Changing a minibinder against an archaeal AMMECR1 domain protein

The target was an AMMECR1 domain-containing protein from Archaea.

Target sequence: MRKTAACALRKYFRLSECPGTDDDLLQKLKAGVFVTIKENGDLRGCIGFVTPPTGFLQTVREAAVMAATEDPRFLPVTADDLERIELEITILGSPKPFGNRDATSLKSLEIGKHGLIVESPFGRGLLLPQVALEWGFGVEEFLEATCIKAGLKRDCWKDPGNKIFYFDALSF

Starting binder sequence: MKERMKLLALVIGAGYGENEDRIPWSAMPLNKKQLEENYERRKEIFEKHPELEEVSKEEYEFYKKK

The structures and outcomes described here are all model predictions, and none was tested in the lab.

With D21E/R22T/A27L/E58V applied, predicted binding was reduced, and the starting design stayed. The binder's R22 and E58 gave up salt bridges to the target's E62 and R154, while E21 settled on no partner. The larger L27 reached target L126 but lost alanine's backbone hydrogen bonding with L128, and the binder's G13 and S26 lost hydrogen bonds to target K149. Leucine may have crowded the loop, though no single change could be blamed.

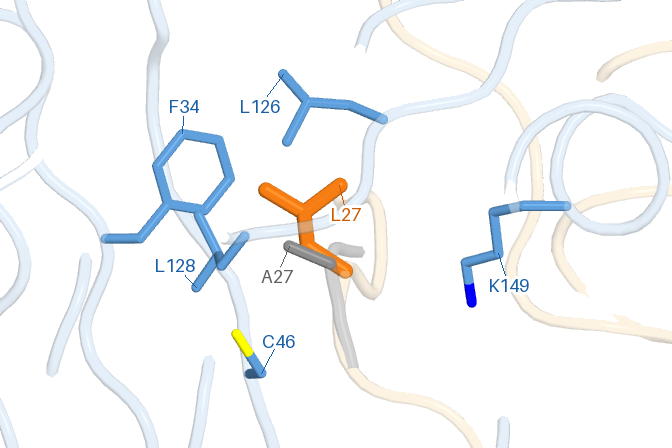
A27L beside target F34, L126, L128 and K149, with the old side chain in gray, the new one in orange and target residues in blue. The close-ups each come from a single predicted structure, whose polar contacts are dashed; the discussion ignores those that don't recur across predictions.

The K66R variant was predicted to bind more tightly and became the best design so far. At the binder's C-terminus, arginine kept lysine's contacts with target W135 and F137 and its salt bridge to E141. Its flat, charged tip may suit those aromatic rings better. The contacts alone did not explain the gain, since R66 also came near the target's positive R154, which lost its salt bridge to binder E58.

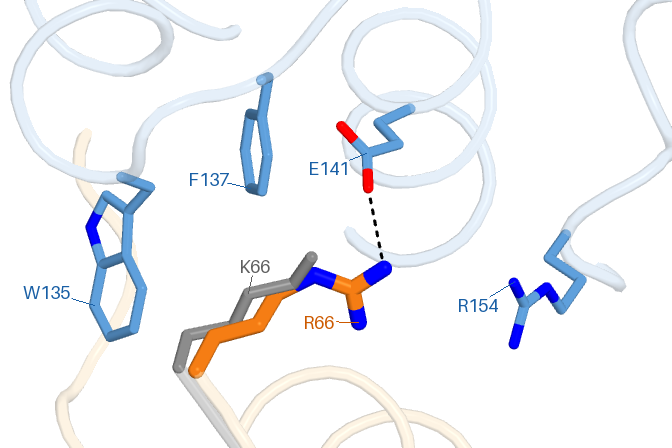
K66R with target W135, F137, E141 and R154.

For N31L/Q34N, computed binding was far weaker than that of the best design so far, and both changes were dropped. The binder's N31 had rested against target W135, and Q34, in the second helix, had hydrogen-bonded to the backbone of target L43. Asparagine may be too short to make that bond, but the variant could not be placed reliably on the target, so its contacts were unknown.

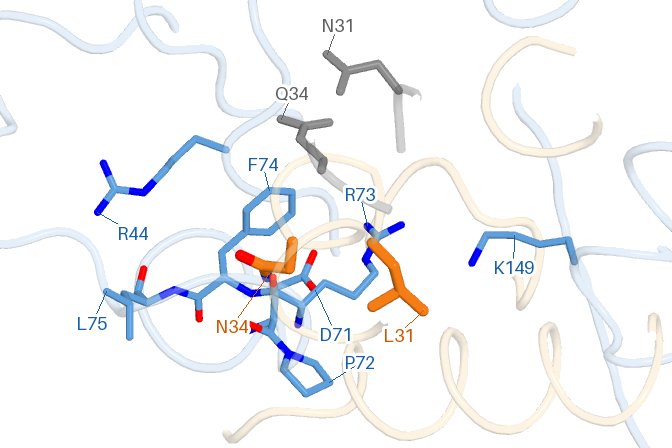
Q34N and N31L, laid onto the earlier design's pose, near target R44, P72, R73 and F74.

The Q34R/R41I variant performed far worse in the predictions and was discarded. Binder R34 preserved the hydrogen bond to target L43 and lay against F74. Isoleucine at 41, however, could not replace arginine's hydrogen bond to the backbone of target R73 and found no lasting contact. That made R41I the likelier cause, although it was never tried alone.

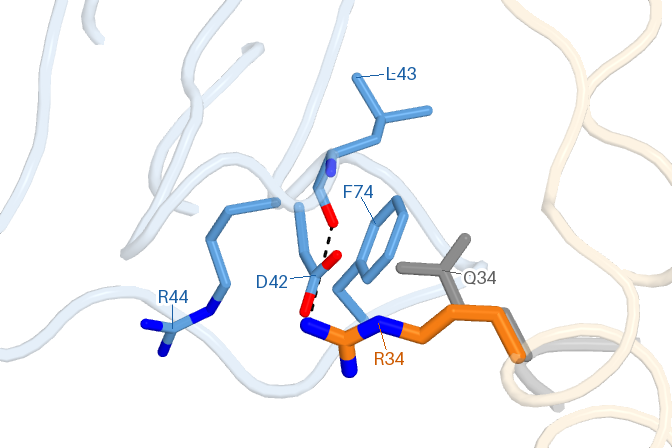
Q34R with target D42, L43, R44 and F74.

The predicted effect of R22K/L30M was neutral, so neither change was kept. In the binder's central loop, methionine covered target R73 and F74 just as leucine had. K22 stayed against target P53 but lost arginine's contact with F49 and its salt bridge to E62, which suggested that this bridge was dispensable.

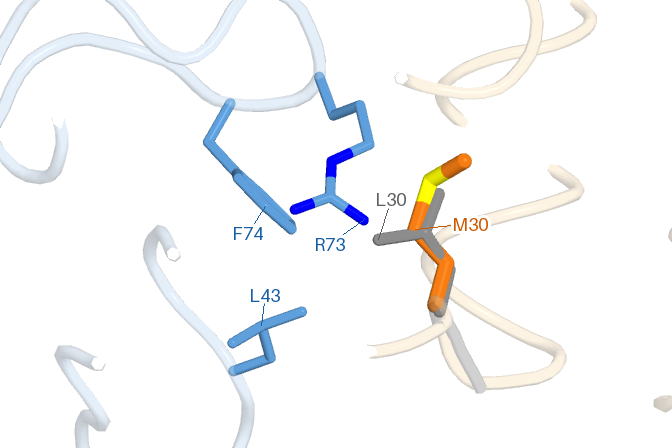
L30M with target L43, R73 and F74.

Following I12V/R22S, the modelled complex was more stable, and this became the best design so far. The small S22 traded the E62 salt bridge and F49 contact for a hydrogen bond to the backbone of target T51, while staying against P53. In the first helix, V12 kept its backbone hydrogen bond to target K149 but no longer leaned on that residue. Binder L8 and A14 gained contacts with target G151 and A150, so the smaller side chains may have let this region settle closer.

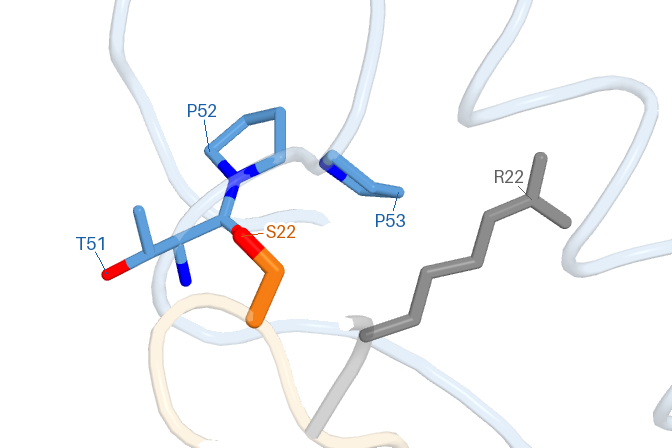
R22S near target T51, P52 and P53, with the old binder laid onto the new pose.

With Y16M, binding was expected to be reduced, and the tyrosine stayed. This binder loop residue had only grazed target R124, whereas methionine nestled against I47 and P72. Meanwhile, the binder's M5 and L8 lost contact with target R124 and G151. The new hydrophobic contacts may have come at the price of shifting the first helix.

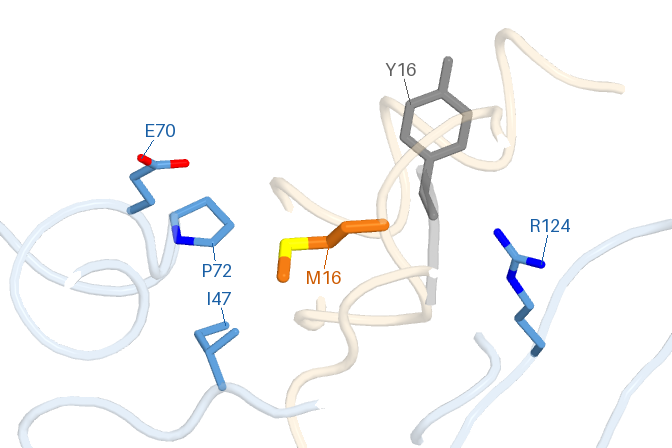
Y16M with target I47, E70, P72 and R124.

The L10M/V12T/S22N/P24R variant was predicted to bind more tightly, and all four changes were carried forward. Binder P24 had sat against target F49 and M66. Arginine lay along I47 and F49 and formed a salt bridge with E70, a good fit for a greasy patch with an acid at its edge. T12 added a hydrogen bond to the backbone of target K149, and binder S26 gained one to that of C46. M10 stayed against target P72, while N22 lost serine's bond to T51. The new salt bridge was a plausible contributor, but it was not isolated.

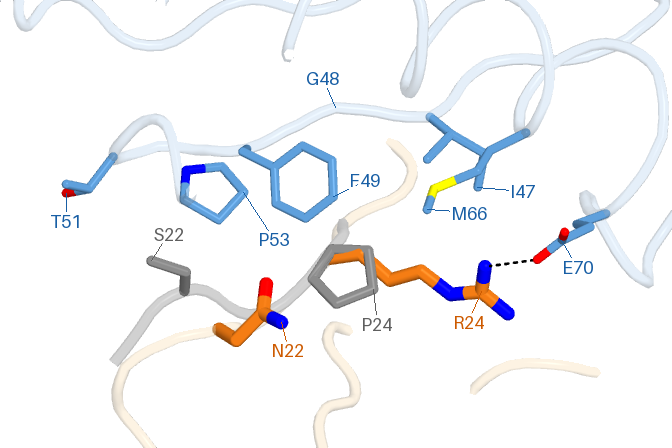
P24R and S22N with target I47, F49, T51, P53, M66 and E70.

For R24M/Y63V, modelled binding was weaker than that of the best design so far, which was retained. Binder M24 covered target I47, F49 and M66 but had no charge to offer E70. In the third helix, V63 still touched target W135 but fell short of F137, which tyrosine had reached. Either loss could have mattered, and new hydrogen bonds from binder R66 to the backbone of target W135 and G136 apparently did not compensate.

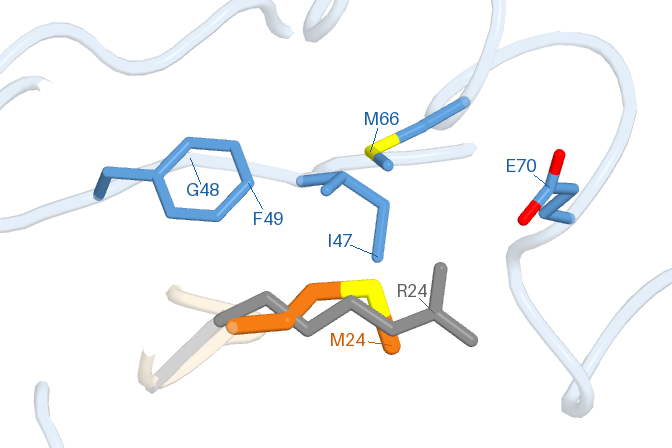
R24M with target I47, F49, M66 and E70.

The K43L variant performed on par with the best design so far in the predictions and was not kept. Neither lysine nor leucine at this spot in the binder's second helix held a contact with the target, which probably explained why removing the charge mattered so little.

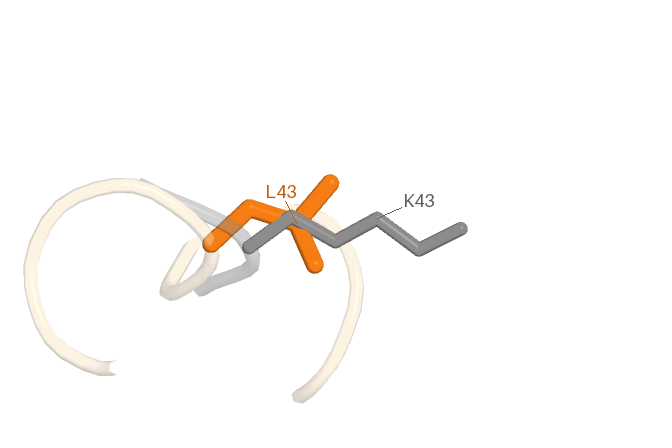
K43L, with no target residue close enough to be drawn.

The computed effect of E51D was neutral, and the glutamate stayed. The change shortened an acidic side chain in the binder's third helix that engaged the target neither before nor after.

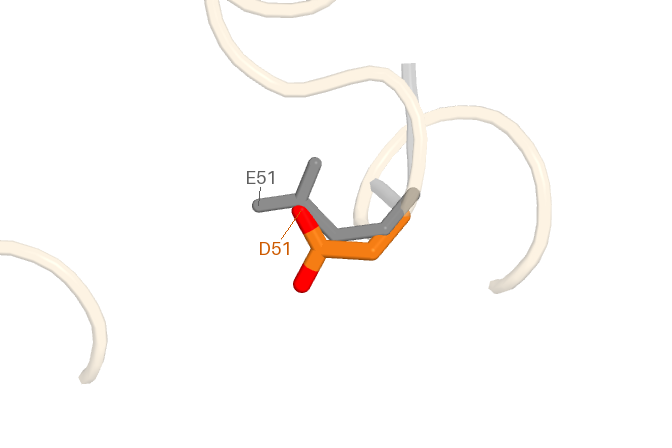
E51D, with no target residue near enough to show.

Following M5Q, the complex was predicted to be about as stable, and the change was not adopted. Methionine in the binder's first helix had lain against target F122 and G123, while the more polar glutamine only brushed P121. That hydrophobic contact seemed to contribute little.

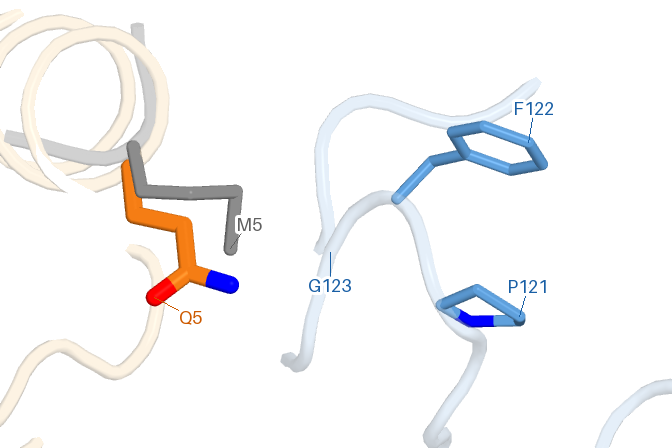
M5Q with target P121, F122 and G123.

With A14Y/W25K applied, predicted binding was greatly reduced, and the variant was set aside. The binder's W25 had filled a largely hydrophobic site formed by target F34, V50, I117, R124, G125 and L126. Lysine kept F34, V50 and the backbone hydrogen bonding with G48, but lost the rest. At binder position 14, tyrosine lay against target R124 and G125, where alanine had touched A150. Binder G15 and I23 also let go of target R124, and M10 of P72. Replacing a broad ring with a slim, charged chain was probably costly, though the bulky Y14 may have disturbed the site too.

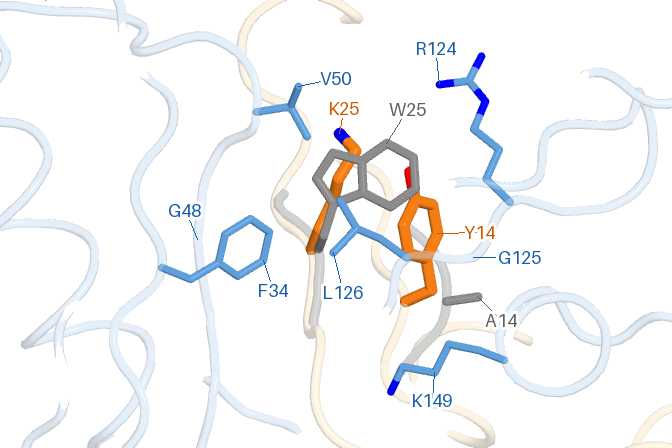
W25K and A14Y with target F34, V50, R124, G125 and L126.

The M5Q/T12V variant was expected to bind much as before and was not carried forward. Binder Q5 again made only glancing contact, this time with target R124. V12 kept the backbone hydrogen bond to target K149 but lacked the one from threonine's hydroxyl. Since M5Q alone had been neutral, that extra bond appeared to be optional.

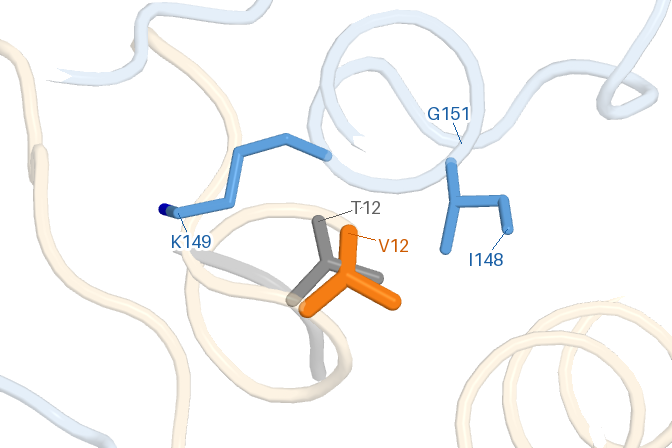
T12V with target I148, K149 and G151.

For R24K, computed binding matched that of the best design so far, and arginine stayed. The binder's lysine preserved the salt bridge to target E70 and the contact with F49, touching M66 in place of I47. This fitted the idea that the site suits a long, positive side chain of either kind.

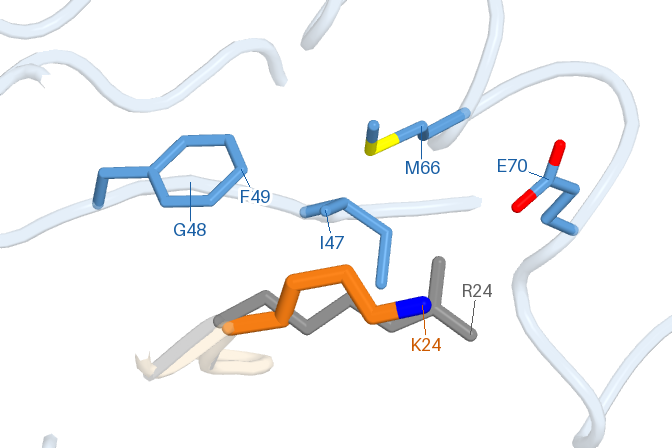
R24K with target I47, F49, M66 and E70.

The E58D variant performed about the same in the predictions and was not kept. Glutamate in the binder's third helix had formed a salt bridge with target R154, while the shorter aspartate only skimmed I148 and R154. As with K66R, losing this bridge brought no evident penalty.

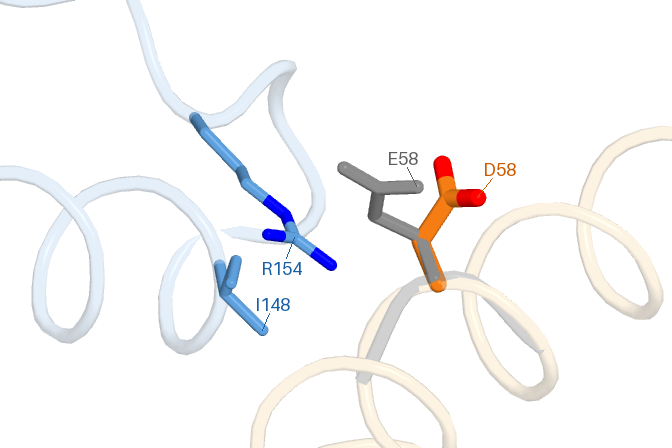
E58D with target I148 and R154.

The best design overall carried L10M/I12T/R22N/P24R/K66R. It was predicted to bind far better than the starting design, with a confidently modelled interface.

Final binder sequence: MKERMKLLAMVTGAGYGENEDNIRWSAMPLNKKQLEENYERRKEIFEKHPELEEVSKEEYEFYKKR

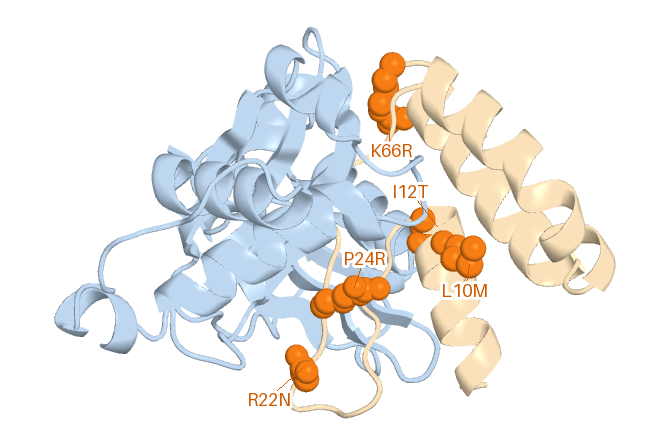
The final complex, with the target in pale blue, the binder in pale orange and side chains that differ from the start as orange spheres.

The predictions favor a binder built around its central loop. That means a large aromatic at 25 for the site lined by target F34, V50, I117 and L126, a small residue at 27 that preserves backbone bonding with L128, and a long, positive side chain at 24 to cross F49 and reach E70. Hydrophobic residues at binder positions 28 to 30 cover target L43, V131, W135 and F74. Binder Q34 and R41 supply hydrogen bonds to the target's backbone, while F62, Y63 and an arginine at 66 cover the region around target W135 and F137.

The predictions also favor keeping Y16 in the binder, along with a compact valine or threonine at 12 and a small polar residue at 22. They leave more freedom at 5, 43 and 51, and put little weight on the salt bridges to target E62 and R154. They argue against adding bulk at binder positions 14 and 27, shortening 34 or 63, giving up W25, or making 24, 31 or 41 hydrophobic, although each of those warnings comes from a variant with several changes.